# Side-chain replacements in a nanobody against an Aquimonas ArsR/SmtB family transcription factor

Target sequence: MQSDLALRRLAALAQPTRLALFRRLLRRGSEGVSASWLMAEFGIGGTALSFHLKALLRAGLIDGVSSPDGPRYRAQPRALGELLEAIAAECCIEAERGCDLDRRSNPPTTATLAVPLRTQEPLHAPA

Starting nanobody sequence: DVQLVESGGGLVQAGGSLGLSCAASGTIFEDGIVGWYRQAPGKQREMVATSLDDETLNYADSAKGRFTISRDNAKNTVYLQMNSLKPEDTAVYYCNYLDLDYDGSGGNYWGQGTQVTVSS

This is the structural model for those sequences.
Amino acid sequence: MQSDLALRRLAALAQPTRLALFRRLLRRGSEGVSASWLMAEFGIGGTALSFHLKALLRAGLIDGVSSPDGPRYRAQPRALGELLEAIAAECCIEAERGCDLDRRSNPPTTATLAVPLRTQEPLHAPA
Amino acid sequence: DVQLVESGGGLVQAGGSLGLSCAASGTIFEDGIVGWYRQAPGKQREMVATSLDDETLNYADSAKGRFTISRDNAKNTVYLQMNSLKPEDTAVYYCNYLDLDYDGSGGNYWGQGTQVTVSS
Repeated sequence: MQSDLALRRLAALAQPTRLALFRRLLRRGSEGVSASWLMAEFGIGGTALSFHLKALLRAGLIDGVSSPDGPRYRAQPRALGELLEAIAAECCIEAERGCDLDRRSNPPTTATLAVPLRTQEPLHAPA
Repeated sequence: DVQLVESGGGLVQAGGSLGLSCAASGTIFEDGIVGWYRQAPGKQREMVATSLDDETLNYADSAKGRFTISRDNAKNTVYLQMNSLKPEDTAVYYCNYLDLDYDGSGGNYWGQGTQVTVSS
């Protein structure tokens, strides 16, 4: 995943309403939900919803598709998976516990902190 | 009055290429999702590709690597370039515009469709 895309996805989720919207869309699955359902469920108006949906759409975290009953918005679980893998990649390269997020490895061996020798773990633990 | 007009459909041999276009009048694509959908005989209409802007694109698995959606906001037009066509791509292709301005005209607009036929 390119760094610009990862930053856009993080920025899109770093807002309470957008995070809540995204999590609800993940639970609703591939059928998605309508804009009117989201407005009612979250108690927000159309302008606010449009602003949040555009941010999520531009991040590729959701898509909008047409159906017989009108447009529906759906989460893209692959986009979340790609983001999480991108964030965790450096953790798992030298990580001792394989992609376990509870890692507390030693500091790097730079001037103020030791940087671990880059020889002991030849491959990134996750795929 | 919003109108979408597709063009570029036709008969093509398997392995060939075809370019579709969809011109809009009565609105601009700037604040919405434009997309291409298709409907084969006896099947439900399915998404092929959608675009929010030049960098925010989604493709159906069947289209990835073969089809490219693009848009020209100055001409108010969206395109679908279809390469490596297969007989299973035979369908009526529809242009769609989802207007995301829910306080304004907010709407879901369809074109009339253009037939694409891929012969073996």

The site on this ArsR/SmtB protein comprised a helical face (A35, G46, T47, L49, S50, L53, K54, L57, R58) and neighbouring strands and loops (D63 to S66, G70, P71, Y73, R74, Q76). Numbering is sequential along each chain and follows no antibody scheme. All structures and outcomes came from a structural model and remain unverified predictions. Each step altered the current lead, initially the starting nanobody, and was compared with it.

## 1. L100D+D103E

In CDR3, L100 lay against target K54 and Y73, its backbone hydrogen-bonded to S50, while D103 hydrogen-bonded to target T47. The variant was predicted to bind far worse and was dropped. It could not be placed reliably on the target. Substituting a charge for leucine may have cost nonpolar contact, although the longer glutamate could also have contributed.

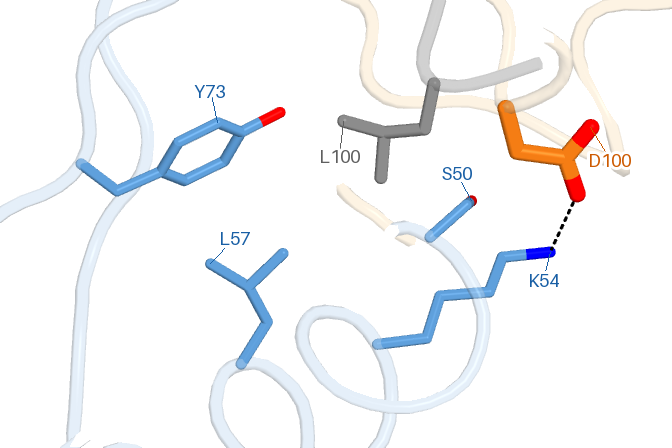
L100D is shown with target S50, K54, L57 and Y73, the old side chain in gray, the new in orange and target residues in blue. Each close-up shows one of several predicted models, with close polar atoms joined by dashes; a bond that most other predictions lack is treated as absent in the text.

## 2. D53W+L98F

D53 in CDR2 formed a salt bridge with target R58, and L98 in CDR3 rested on target P71. The predicted affinity conferred by the pair trailed far behind that of the current lead, which was retained. No dependable binding geometry emerged. Tryptophan cannot form the salt bridge, and either aromatic ring may have been too bulky.

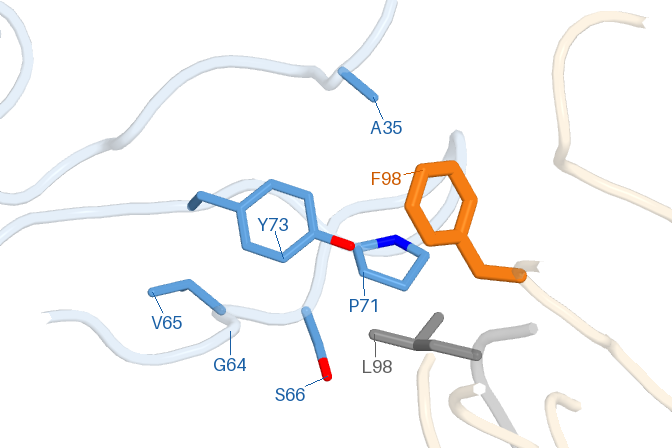
L98F is shown near target G64, V65, S66, P71 and Y73.

## 3. L52N+L98V

L52 in CDR2 contacted target L57 and R58, and L98 touched target P71. Replacing both was a large loss for predicted binding, and the variant was discarded. Its position on the target was uncertain. A polar asparagine and a shorter valine plausibly weakened both nonpolar contacts.

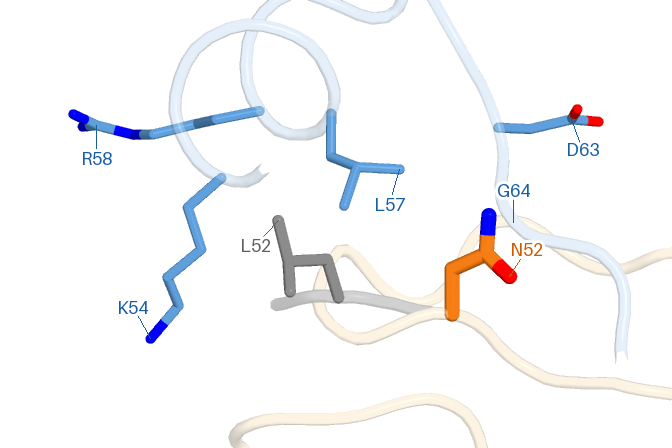
L52N is shown beside target K54, L57 and R58.

## 4. L98R+L100R

These CDR3 leucines covered target P71 and the K54/Y73 surface, respectively. The double-arginine variant was expected to bind far worse and was not kept. The model did not settle on an arrangement. Burying charges on these surfaces was probably costly, particularly beside the target's positive K54.

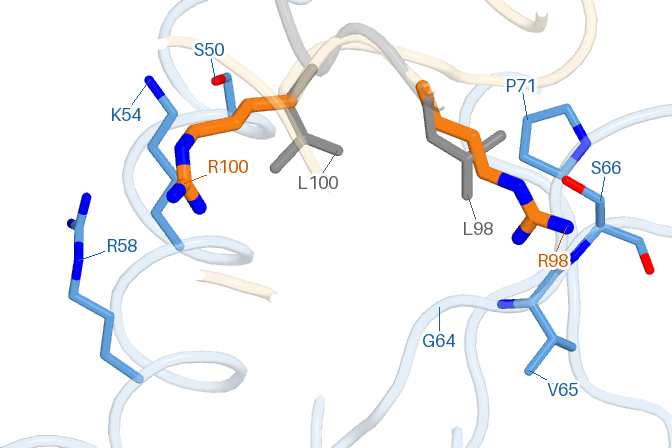
L98R+L100R is laid onto the earlier design's pose, near target S50, K54, V65 and P71.

## 5. L52S+Y102Q

L52 sat against target L57 and R58. Y102 in CDR3 contacted target A35, G46, S50 and Y73, and hydrogen-bonded to the last. The computed affinity fell far below that of the current lead, which stood. The complex was poorly defined. Both replacements put smaller polar groups in place of nonpolar surface, but their effects could not be separated.

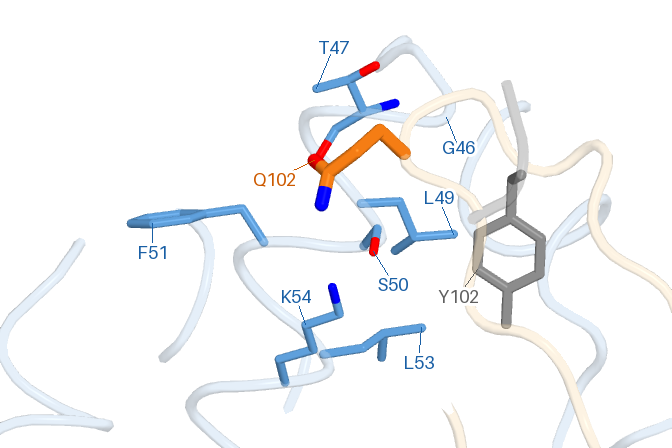
Y102Q is laid onto the earlier design's pose, near target G46, L49, S50 and L53.

## 6. Y102V

Only Y102, with its contacts from target A35 to Y73, was replaced. The change was roughly neutral for predicted binding and was not adopted. Valine made no lasting contact with the target. The ring therefore appeared dispensable in this background, which its extensive contacts did not explain.

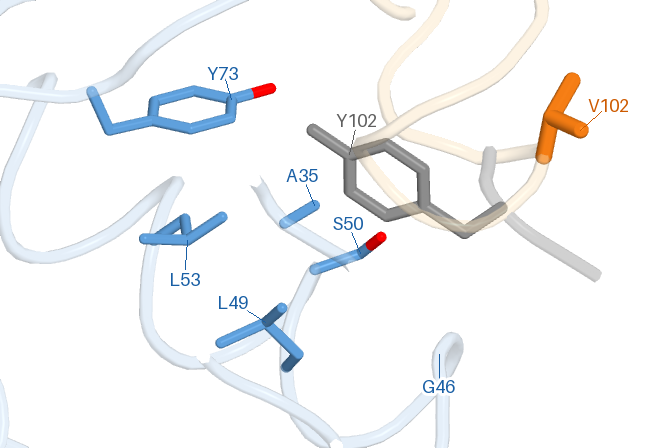
Y102V is shown with target A35, G46, S50 and Y73.

## 7. T56I+Y102R

T56 in CDR2 only grazed target L57 and R58, whereas Y102 lay between target A35, G46, S50 and Y73. The variant was predicted to bind worse and was set aside. Its placement was unreliable. Since valine had been tolerated at 102, arginine's charge was a likelier cause than loss of the ring, though T56I may have contributed.

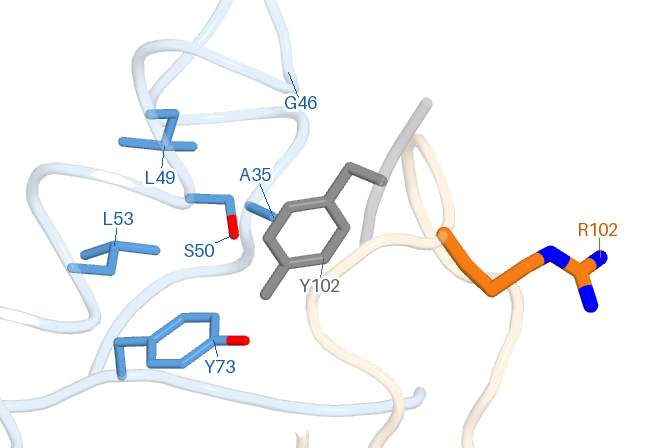
Y102R is shown among target A35, L49, S50, L53 and Y73.

## 8. S105G

S105 in CDR3 had no persistent contact with the target. The predicted affinity conferred by S105G far exceeded that of the current lead, and the replacement was carried forward. Glycine made no lasting contact either, but binder Y102 gained a backbone hydrogen bond to target S50 and contact with L53. Glycine permits backbone angles unfavourable for other residues, which may have let the loop seat more closely.

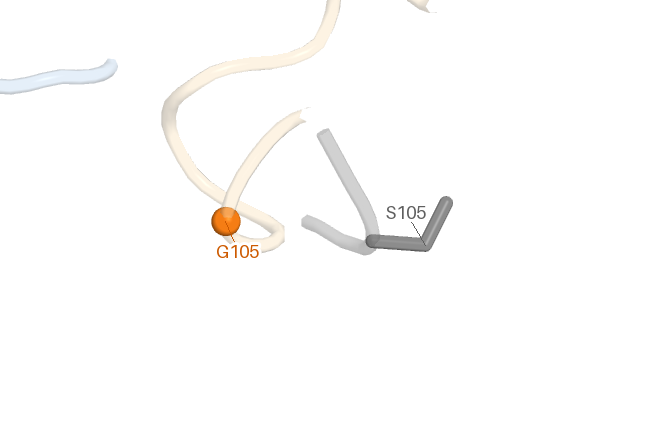
S105G is shown with the old binder laid onto the new pose and no target residue close enough to draw.

## 9. D53E+D103N

By now D53 only brushed target R58, while D103 still touched and hydrogen-bonded to target T47. The pair was a large loss for modelled binding and was rejected. No trustworthy pose resulted, and the earlier contacts did not explain why such conservative replacements cost so much.

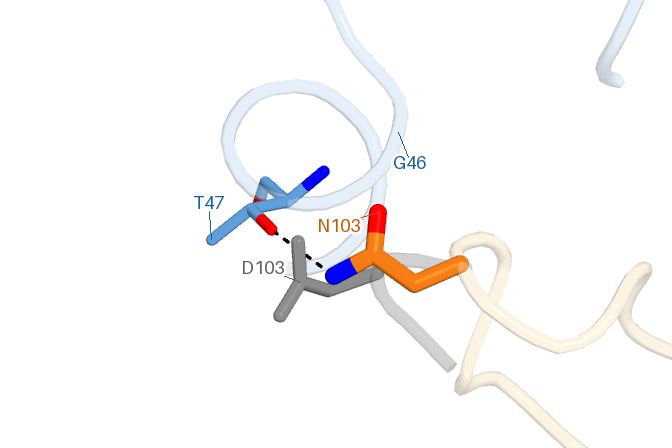
D103N is shown beside target G46 and T47.

## 10. N96D+D103N

N96 in CDR3 hydrogen-bonded to target S66, as D103 did to target T47. This variant was predicted to bind better and became the current lead. Both bonds persisted, binder L98 gained contact with target G64, and binder E55 lost its salt bridge to target R8. Aspartate may have accepted the serine's hydrogen bond more strongly, but neither replacement was tested alone. The result also cast suspicion on D53E in step 9, unless N96D had compensated for D103N here.

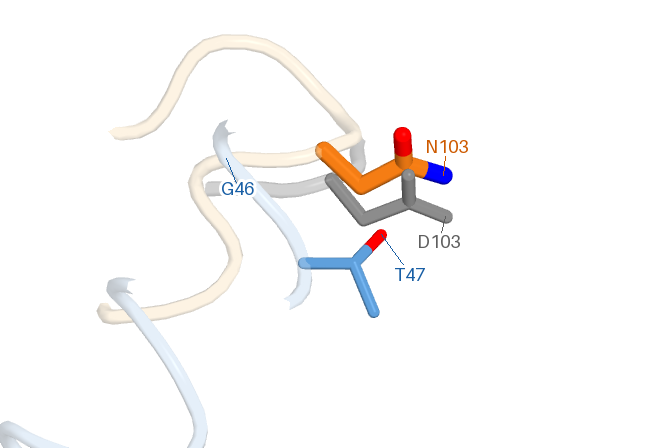
D103N is shown with target G46 and T47.

## 11. D96G+L98M

D96 hydrogen-bonded to target S66, and L98 lay across target G64, V65 and P71. The computed affinity trailed that of the current lead by a wide margin, and the pair was dropped. Methionine kept those contacts and reached target Y73, and binder N108 gained contacts with target S67 and G70. However, glycine lost the S66 bond, and binder Y102 lost contact with target L49. The missing bond was a plausible cause, and the added contacts did not rescue the variant.

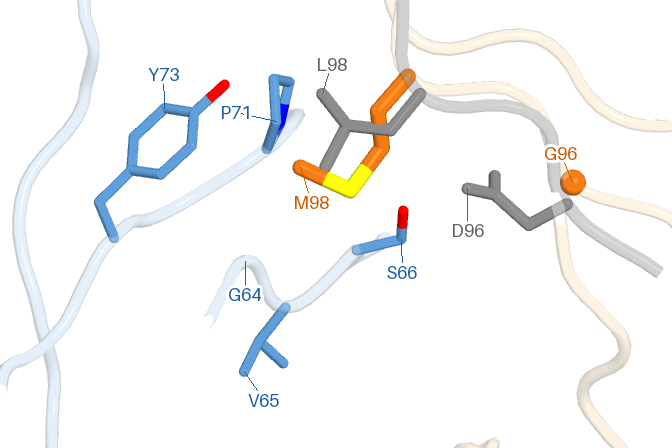
D96G+L98M is shown near target G64, V65, S66, P71 and Y73.

## 12. L98I+G104S

L98 contacted target G64, V65 and P71, while G104 in CDR3 had no consistent partner. Together the replacements were a gain for predicted binding, and both were kept. Isoleucine retained V65 and P71 but not G64, and serine made no stable contact. The contacts did not account for the gain, though either replacement might have stiffened the loop favourably.

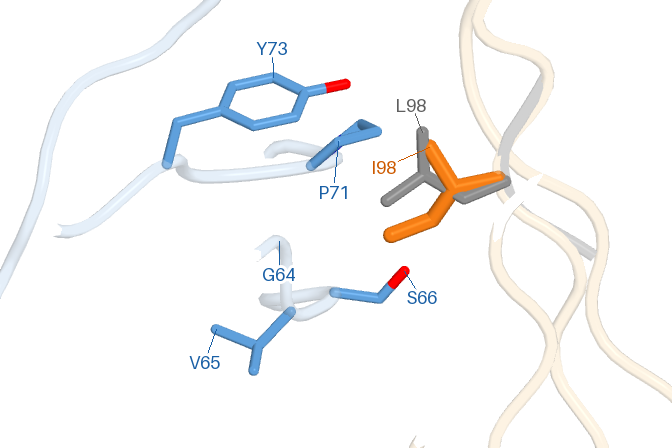
L98I is shown against target G64, V65 and P71.

## 13. L52Y

L52 still rested on target L57 and R58. The tyrosine variant was expected to bind about equally well, and leucine was retained. The ring kept both contacts, suggesting that this position accepted a larger side chain with ample nonpolar surface.

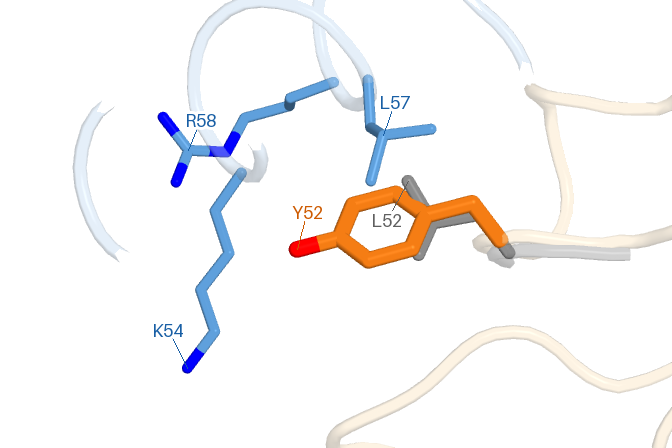
L52Y is shown next to target K54, L57 and R58.

## 14. L52R+D101H

L52 contacted target L57 and R58, and D101 in CDR3 lightly touched target S50. The predicted affinity conferred by the pair fell far short of the current lead's, so neither was kept. Arginine retained L57 but lost R58, and histidine merely skimmed target K54. Adding a positive charge and removing a negative one probably suited this basic helix poorly.

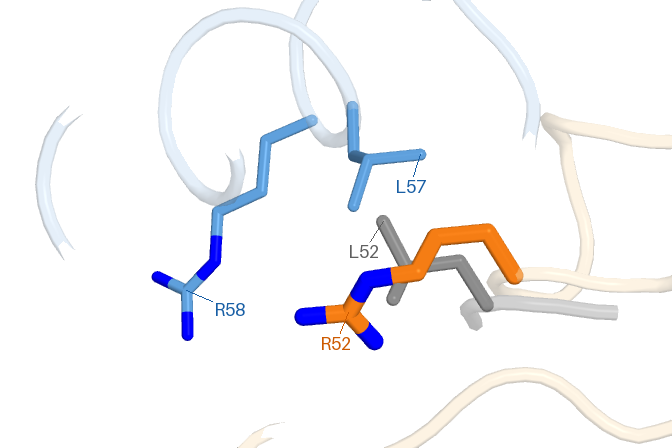
L52R is shown beside target L57 and R58.

## 15. Y102W

Y102 now contacted target A35, G46, L49, L53 and Y73, with hydrogen bonds to Y73 and, through its backbone, S50. Y102W was a loss for predicted binding and was not adopted. Tryptophan preserved those bonds but exchanged L53 for P71. The larger ring may have fitted less well against the helix.

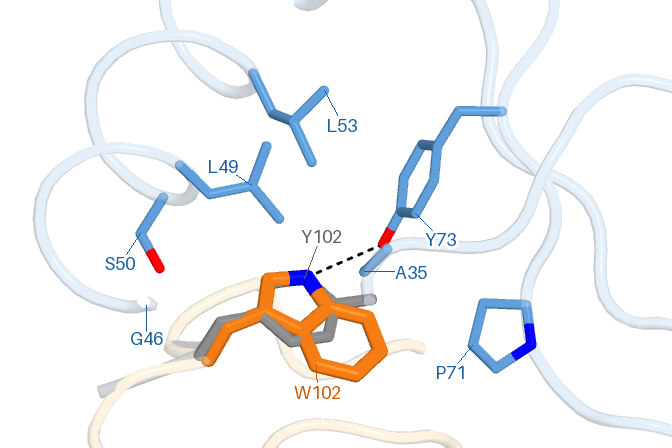
Y102W is shown among target A35, L49, L53, P71 and Y73.

## 16. I33V+T56Q

I33 in CDR1 contacted target L57 and G64, while T56 lay at the fringe of target L57 and R58. The variant was predicted to bind about the same, leaving the current lead unchanged. Valine lost G64, which binder I98 picked up. Glutamine hydrogen-bonded to the backbone of target R58 and touched R58 and G60, and binder N58 bonded to target D63. These gains may have been offset by the smaller valine or by the cost of desolvating polar groups.

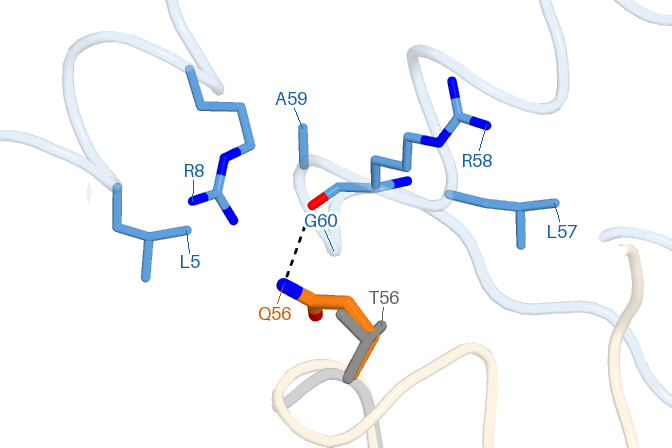
T56Q is shown near target L57, R58 and G60.

## Final design and interface requirements

The best design came from step 12 and carried N96D+L98I+D103N+G104S+S105G. It was predicted to bind far better than the start, with a confidently modelled interface.

Final sequence: DVQLVESGGGLVQAGGSLGLSCAASGTIFEDGIVGWYRQAPGKQREMVATSLDDETLNYADSAKGRFTISRDNAKNTVYLQMNSLKPEDTAVYYCDYIDLDYNSGGGNYWGQGTQVTVSS

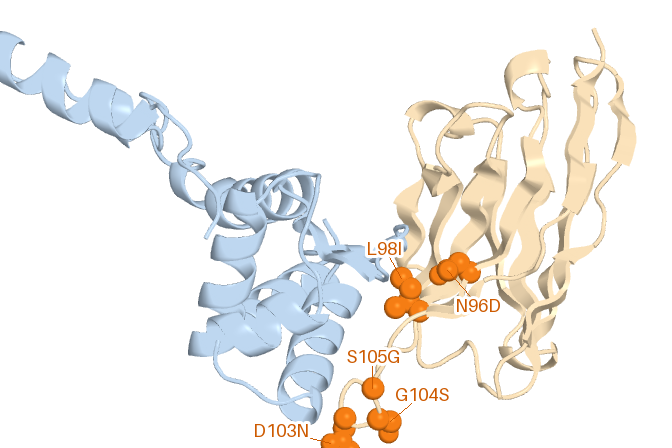
The final complex is shown with the target in pale blue, the binder in pale orange and side chains differing from the start as orange spheres.

The predictions favoured nonpolar binder residues across the centre of the site: I33 and leucine or tyrosine at 52 against target L57, M47 and I98 against target V65, and L100 against target K54, L57 and Y73. Tyrosine at 102 was preferred to tryptophan, although valine had been tolerated earlier. Hydrogen-bonding side chains served the target's hydroxyls, with binder D96 and N108 at S66 and N103 at T47. Framework Y37 and W110 also enclosed target S66. Glycine at 105 was the only single replacement that improved predicted binding, apparently through loop conformation.

The predictions disfavoured variants with charged or small polar residues at 52, 98 or 100, arginine or glutamine at 102, glycine at 96, or replacements of D53. All of these were tested only in pairs, so each individual penalty remained an inference.